Interviewer: A loop tyrosine stands out at this site, with the binder's aromatic rings gathered around it. It belongs to a DUF4178 domain-containing protein from Pseudomonadota, possibly just one domain of it.

The target sequence is: MKIEISRGLDGLLLGMTEQQLTHALGPPDKVIVTEFENRDLCYYRLQTVFKIEPANDNRLGWVSVYDRTTTLSDLYPWEVPKEHLLATLGATLGEPFEVSDYGEMESYYFPKHVLELQYRLGRLDAINFGVPYGFDDQPLWPSLPH

The starting 64-residue minibinder is: MTEKQKEAIKLFLEIIDNPNYKEYEEELEEIGKILFSGLSPNSSREFYYEVHRQLFAELLEEAQ

Computed backbone of the complex, before any changes:
Amino acid sequence: MKIEISRGLDGLLLGMTEQQLTHALGPPDKVIVTEFENRDLCYYRLQTVFKIEPANDNRLGWVSVYDRTTTLSDLYPWEVPKEHLLATLGATLGEPFEVSDYGEMESYYFPKHVLELQYRLGRLDAINFGVPYGFDDQPLWPSLPH
Amino acid sequence: MTEKQKEAIKLFLEIIDNPNYKEYEEELEEIGKILFSGLSPNSSREFYYEVHRQLFAELLEEAQ
């Protein structure tokens, strides 16, 4: 699959409703209700979780990718060194990352673009991305393709 | 990787290969405190066990 930062995954756009997403992908293998009644739609074949957010008008606002073949900024993130990936993203986004250290997991977060890399025991575990927010705390949903 | 983390990975991989692994909820909870910081405890454990299986198997193989 291909991540388009602030936009979507493989043409599945941030801002899609659950019905639009399940129409495109079929039913999820699992649905988990989390904090704030968010709905995590889990797909084993994609190794991906799509989060539908009531606080964002019940739209897709966050995606967690565990699929090791997925590309980001024309890189294979699971196949390149962490420092190379972070440097490439920093240059591409024009944004420094923030580090949070949880012990066995380190989070590398680009807040303006809403992109997170999770490294578990020194290896890339997940790439998380979501909808960026404007100055009025409104989600900046991507434009539809022409 | 610490010895505690290595032991937790070994136990995790043994438990999740057991068809009755759901009977090991207390062990999996303690393993989660060691290996899954930053993950929501309310997430589907089955999905997260599956997506982490390969990562942990590789880490254990390299530590031997």

How do they meet?

Designer: That tyrosine is the target's Tyr66. The binder's long loop and third helix lie against it and reach the target's Glu104, Arg120 and Arg123. Every structure here, and every rise or fall in binding, is a computational prediction that no measurement has confirmed.

Interviewer: What does p.Phe36Ile do in the binder's loop?

Designer: Computed binding goes down sharply. Phe36 only grazes the target's Glu104 and Arg120, yet with isoleucine the model cannot place the binder reliably. The ring may support the loop's shape.

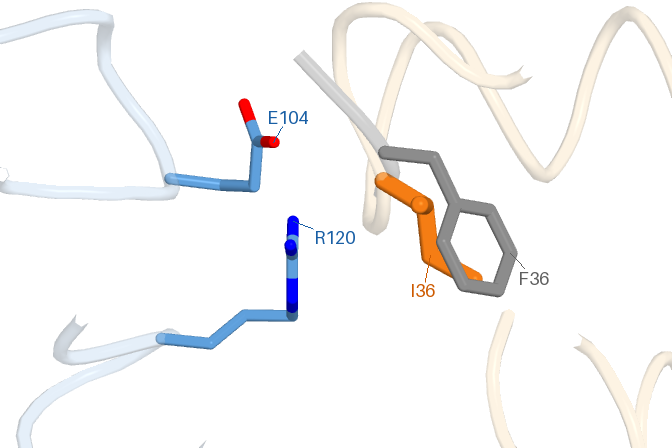
Close-up of p.Phe36Ile near target Glu104 and Arg120, with the old side chain gray, the new one orange and target residues blue. In every panel, a dashed line is a polar contact in that particular model; the text goes by what most predictions agree on, which may be fewer bonds.

Interviewer: And p.Ile34Arg, in the second helix?

Designer: It is predicted to be deleterious. Ile34 hardly meets the target's Glu104, and arginine leaves the complex uncertain. So faint a contact doesn't explain the result.

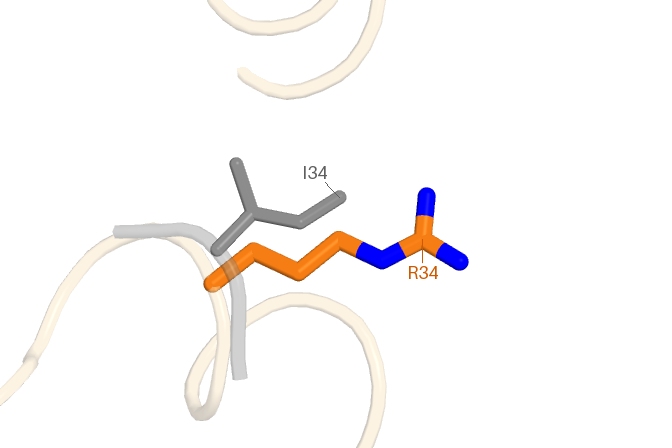
Close-up of p.Ile34Arg, with no target residue near enough to draw.

Interviewer: How does p.Phe36Glu fare?

Designer: It is a much poorer predicted binder, with no dependable placement. Glutamate could in principle pair with the target's Arg120, but it brings negative charge near Glu104 and, like isoleucine, removes the ring.

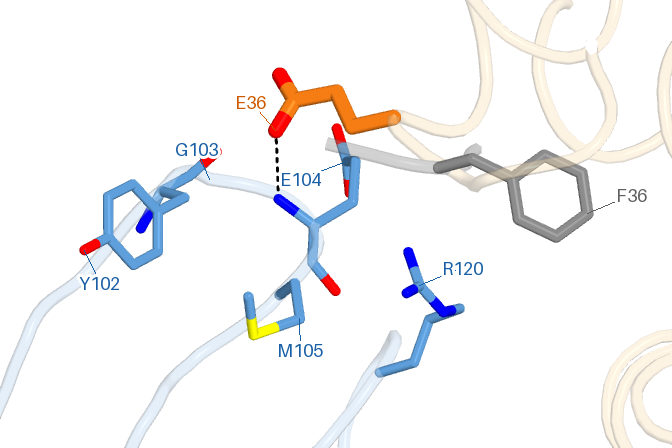
Close-up of p.Phe36Glu with target Tyr102, Glu104, Met105 and Arg120.

Interviewer: What about p.Phe36Tyr/p.Val51Trp/p.Gln54Asp?

Designer: Computed binding goes up greatly, and this candidate becomes the incumbent. Tyr36 keeps the ring, rests on the target's Arg120, and hydrogen-bonds to Tyr66 and, through the backbone, Glu104. In the third helix, Val51 meets the target's Gln47 and Tyr66, whereas the broad Trp51 also covers Tyr44, Thr48 and Val49. Asp54, like the glutamine, lies against the target's Arg68, whose charge may suit it.

The binder also shifts. Its Gly38 now bonds to Glu104 and its Ser40 engages Tyr102 and Glu116, while Gln5, Ser44 and Phe47 give up contacts with Leu121, Ile32 and Cys42, respectively. This comparison cannot credit any one change.

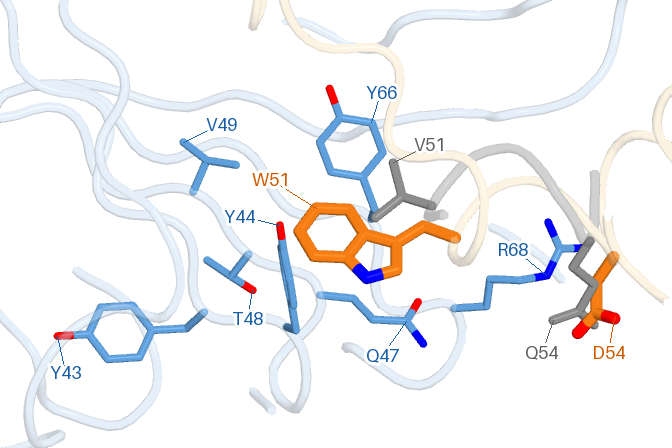
Close-up of p.Val51Trp/p.Gln54Asp with target Tyr44, Gln47, Val49, Tyr66 and Arg68.

Interviewer: What happens with p.Tyr48Phe?

Designer: It is superior by the score and takes over as incumbent, keeping the earlier changes. This loop residue still sits against the target's Cys42, Tyr44 and Val49, but leaves Tyr66. That largely nonpolar patch probably prefers a ring with no hydroxyl to bury.

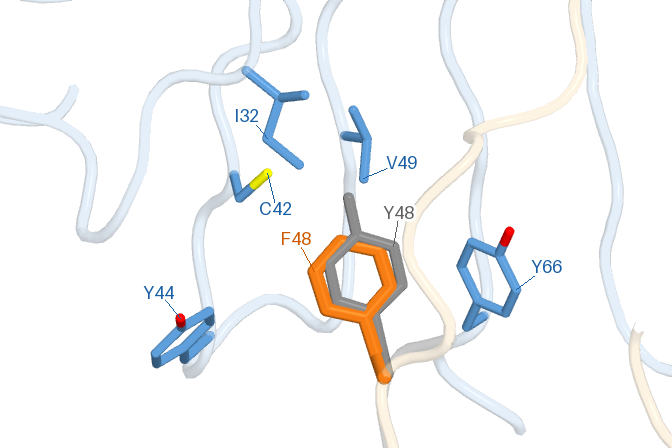
Close-up of p.Tyr48Phe with target Ile32, Cys42, Tyr44, Val49 and Tyr66.

Interviewer: And p.Arg45Tyr/p.Glu46Gln/p.Glu62Asn?

Designer: That candidate is far less likely to bind, by the model, so the incumbent stays. The binder's loop residues Arg45 and Glu46 form salt bridges with the target's Glu35 and Lys30, and Glu62, in the third helix, pairs with Arg123. The neutral replacements make fleeting or faint contacts, and the binder's Tyr36 loses its bonds to Tyr66 and Glu104. Lost charge pairing is a plausible cause, though no single bridge can be blamed.

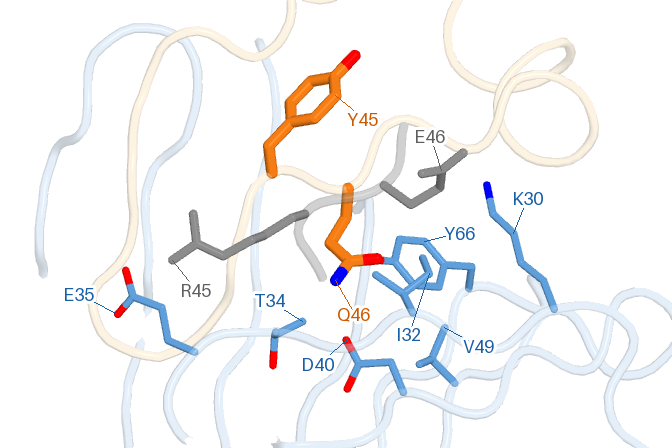
Close-up of p.Arg45Tyr/p.Glu46Gln with target Lys30, Ile32, Glu35 and Asp40.

Interviewer: What does p.Ser37Pro bring?

Designer: A steep drop in computed binding. The loop's Ser37 hydrogen-bonds to the target's Glu104 through both backbone and side chain, and with proline no convincing complex emerges. Proline has neither an amide hydrogen nor a hydroxyl to offer a carboxylate, and it restricts the backbone.

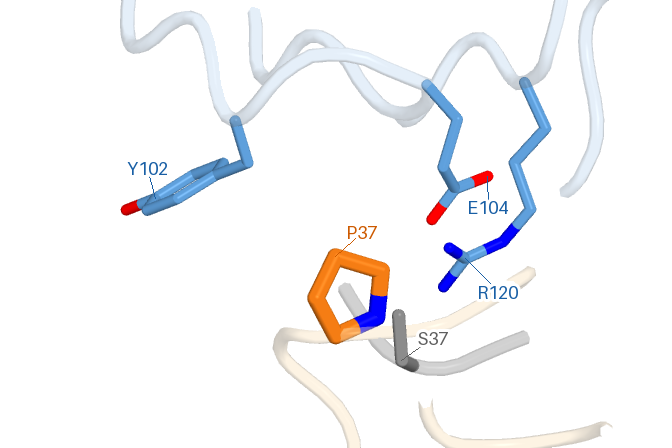
Close-up of p.Ser37Pro with target Tyr102, Glu104 and Arg120.

Interviewer: How does p.Phe48Ile compare?

Designer: It is inferior by the score. Isoleucine keeps the target's Tyr44 but loses Cys42 and Val49, although the binder's Ser44 picks up Tyr66. Being nonpolar seems insufficient without a ring's reach.

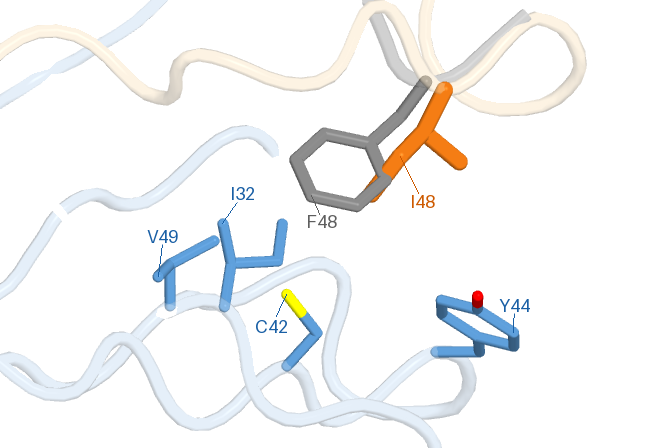
Close-up of p.Phe48Ile with target Ile32, Cys42, Tyr44 and Val49.

Interviewer: And p.Leu35Tyr/p.Asn42Ser/p.Leu59Met?

Designer: Together they are predicted to be strongly deleterious. In the incumbent, Leu35 of the second helix makes a backbone hydrogen bond to the target's Arg120, the loop's Asn42 bonds to and rests on Trp62, and Leu59 of the third helix meets Leu121 and Arg123. The candidate has no trustworthy placement, so the cause stays unresolved.

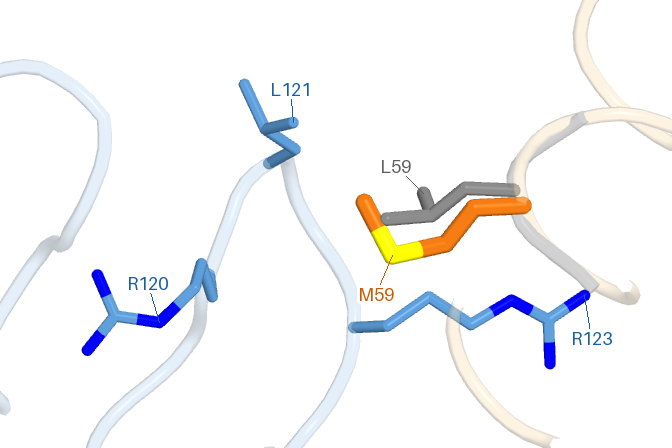
Close-up of p.Leu59Met, laid onto the incumbent's pose, with target Arg120, Leu121 and Arg123.

Interviewer: What about p.Leu35Lys alone?

Designer: It is a far poorer predicted binder, and its position on the target is uncertain. Lysine could make the same backbone bond to the target's Arg120, so that contact doesn't explain it. Perhaps leucine's fit steadies the end of the helix.

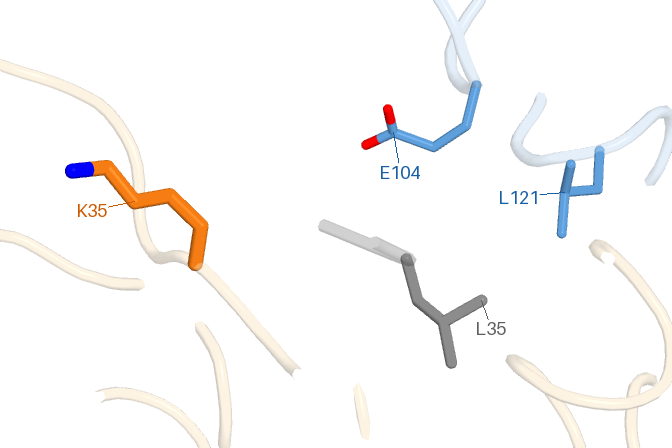
Close-up of p.Leu35Lys, laid onto the incumbent's pose, with target Glu104 and Leu121.

Interviewer: And p.Leu35Phe/p.Phe56Lys/p.Leu59Phe?

Designer: Computed binding goes down heavily, with no reliable complex. Besides enlarging both leucines, this replaces the third helix's Phe56, which leans on the target's Arg120. A positive charge there could repel the arginine, but the changes can't be separated.

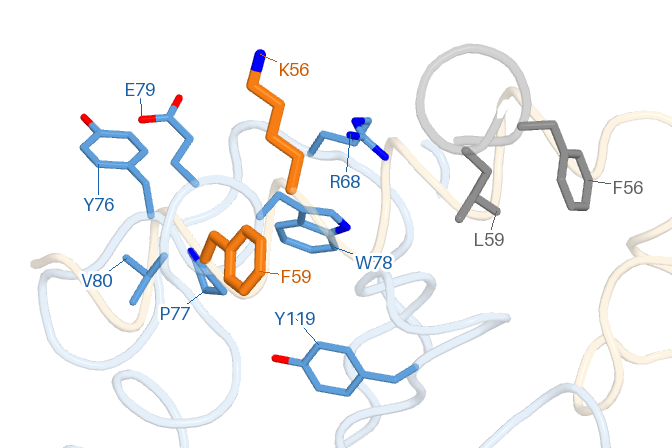
Close-up of p.Phe56Lys/p.Leu59Phe, laid onto the incumbent's pose, with target Arg68, Trp78 and Tyr119.

Interviewer: What comes of p.Ser37Tyr/p.Gly38Tyr/p.Arg45Leu?

Designer: By the model, it is much less likely to bind and finds no settled position. The binder's Ser37 and Gly38 both bond to the target's Glu104, and bulky rings may crowd that close approach. Leucine also cannot reproduce Arg45's salt bridge with the target's Glu35.

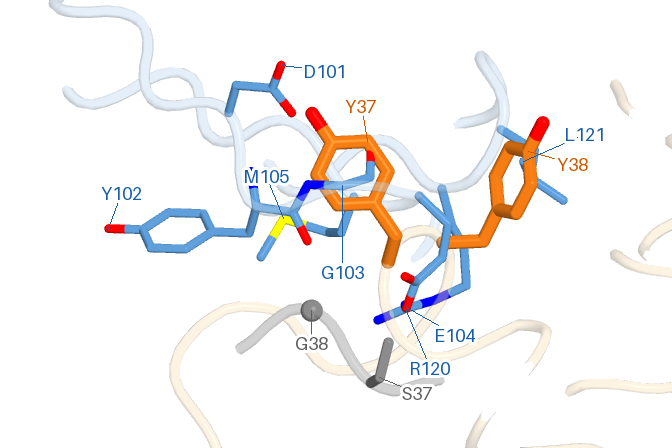
Close-up of p.Ser37Tyr/p.Gly38Tyr, laid onto the incumbent's pose, with target Tyr102, Glu104, Met105 and Arg120.

Interviewer: How about p.Gly38Ala/p.Ser43Val/p.Trp51Leu?

Designer: The combination is predicted to be deleterious. Ala38 keeps the backbone bond to the target's Glu104 and adds Tyr102 and Met105. Val43 touches the target's Gln118 but lacks serine's hydrogen bond to it. Leu51 keeps Gln47 and Tyr66 and gains Cys42, while losing Tyr44, Thr48 and Val49. Some new contacts form elsewhere, but the binder's Tyr36 loses Glu104 and its Glu46 loses Lys30. Any of the changes could contribute.

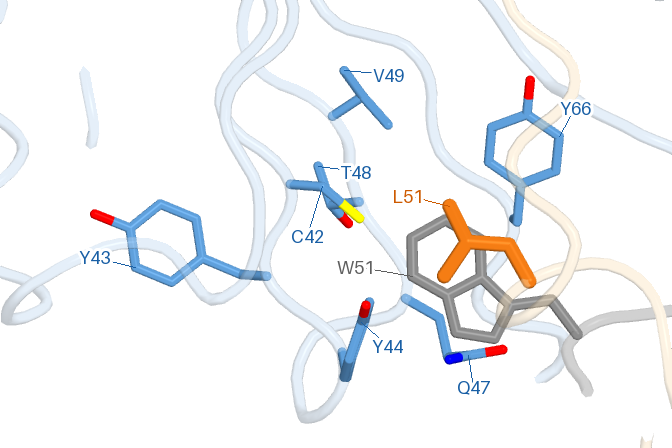
Close-up of p.Trp51Leu with target Cys42, Tyr44, Gln47, Val49 and Tyr66.

Interviewer: And p.Trp51Phe?

Designer: It is inferior to the incumbent by the score. Phenylalanine touches the same target residues as tryptophan, and the binder even gains contacts elsewhere, so the contacts don't account for it. The larger indole may fill the space more completely.

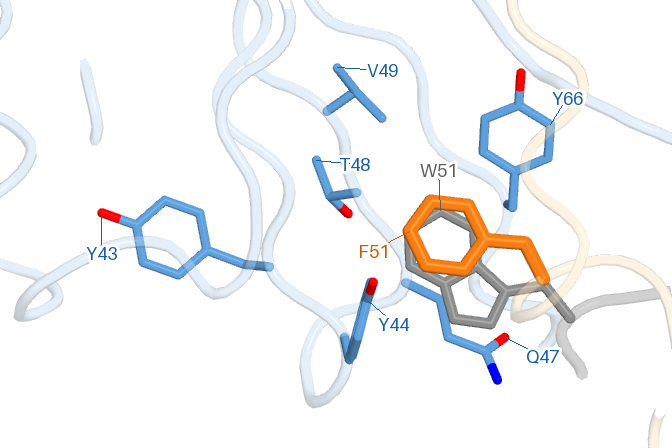
Close-up of p.Trp51Phe with target Tyr44, Gln47, Thr48, Val49 and Tyr66.

Interviewer: What does p.Ser40Phe do?

Designer: Computed binding goes down a long way. The loop's Ser40 nestles against the target's Tyr102 and hydrogen-bonds to Glu116 and Gln118. Phenylalanine gives no credible complex, presumably because it is bulky and has no hydroxyl for that polar spot.

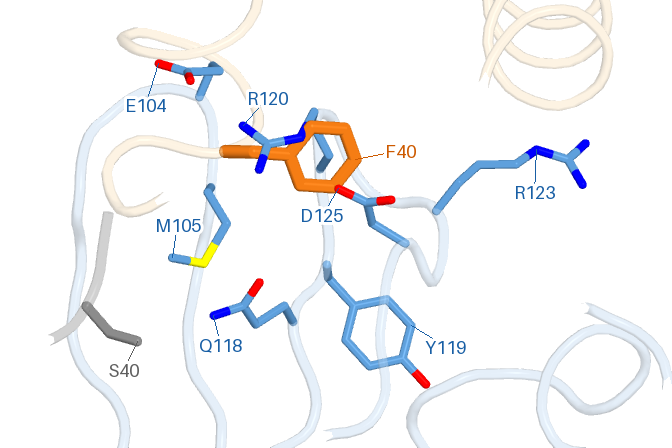
Close-up of p.Ser40Phe, laid onto the incumbent's pose, with target Glu104, Met105, Gln118 and Arg120.

Interviewer: And p.Gly38Ala by itself?

Designer: It makes a poorer predicted binder. Alanine keeps the backbone bond and presses against the target's Tyr102 and Glu104, but the binder's Tyr36 loses its own backbone bond to Glu104, as in the earlier combination containing Ala38. Even a methyl group appears to disturb this loop.

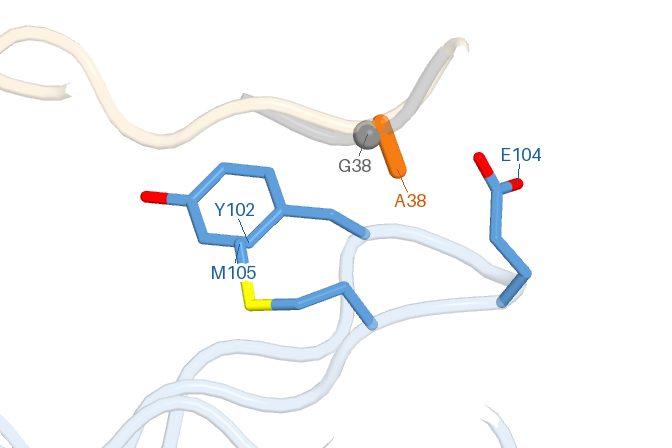
Close-up of p.Gly38Ala with target Tyr102, Glu104 and Met105.

Interviewer: What about p.Trp51Val, restoring the starting residue?

Designer: It is far inferior by the score. Valine reaches only the target's Tyr66. The binder's Phe47 moves onto Cys42, Tyr44 and Val49, but its Tyr36, Ser40 and Asn42 lose bonds to Tyr66, Glu116 and Trp62, respectively. This isolates tryptophan's contribution in the incumbent and suggests that it helps seat the loop too.

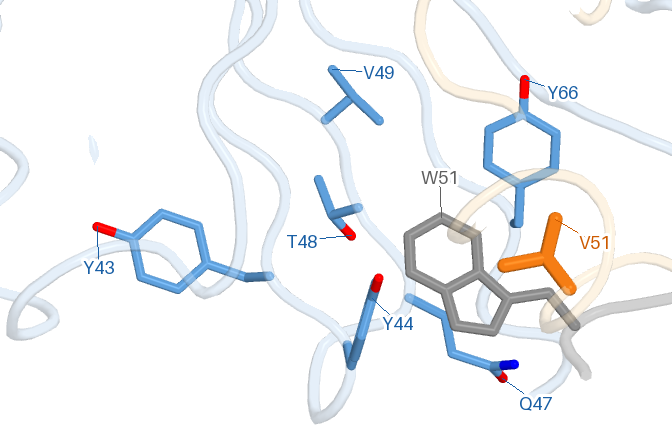
Close-up of p.Trp51Val with target Tyr44, Gln47, Thr48, Val49 and Tyr66.

Interviewer: And p.Tyr36Lys?

Designer: The change is predicted to be severely deleterious. Tyr36 links the target's Tyr66, Glu104 and Arg120, whereas lysine yields no reliable placement. With isoleucine and glutamate also faring poorly, the common factor seems to be the missing ring.

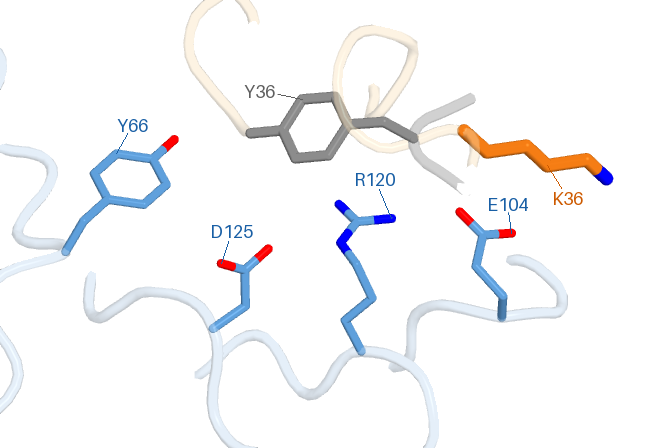
Close-up of p.Tyr36Lys with target Tyr66, Glu104, Arg120 and Asp125.

Interviewer: How does p.Pro41Phe/p.Trp51His/p.Glu62Tyr fare?

Designer: It is much less likely to bind, by the model, and the complex is uncertain. The loop's Pro41 only brushes the target's Tyr102, but histidine is smaller and more polar than Trp51, and tyrosine cannot keep Glu62's salt bridge with Arg123. Their individual effects are unknown.

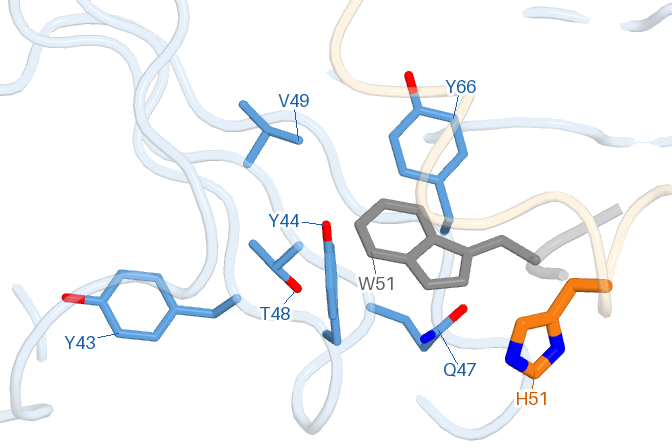
Close-up of p.Trp51His, laid onto the incumbent's pose, with target Tyr44, Gln47, Val49 and Tyr66.

Interviewer: Which design is best overall?

Designer: The one carrying p.Phe36Tyr/p.Tyr48Phe/p.Val51Trp/p.Gln54Asp. It is a far better predicted binder than the start, with a confidently modelled interface.

Its sequence is: MTEKQKEAIKLFLEIIDNPNYKEYEEELEEIGKILYSGLSPNSSREFFYEWHRDLFAELLEEAQ

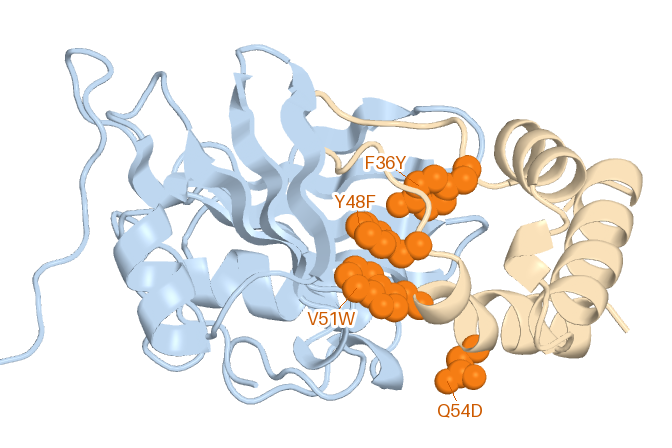
The whole final complex, with the target pale blue, the binder pale orange and side chains that differ from the start as orange spheres.

Interviewer: So what does this target want from a binder?

Designer: The predictions favor broad aromatic rings over the target's Tyr44 and Val49: tryptophan at binder position 51 and phenylalanine at 48. They also favor a ring at 36, where tyrosine reaches the target's Tyr66, and small loop residues, with Ser37 and Gly38 facing Glu104 and Ser40 facing Glu116 and Gln118. The binder's Ile34 and Leu35 are best kept.

Around these, the favored design pairs its Arg45, Glu46, Glu58 and Glu62 with opposite charges and lays Leu55, Phe56 and Leu59 along the target's Arg120 to Arg123 stretch, though none of those is tested singly. The predictions argue against shrinking the rings, putting charge at binder positions 34 to 36, and placing proline at 37 or extra bulk at 38 or 40.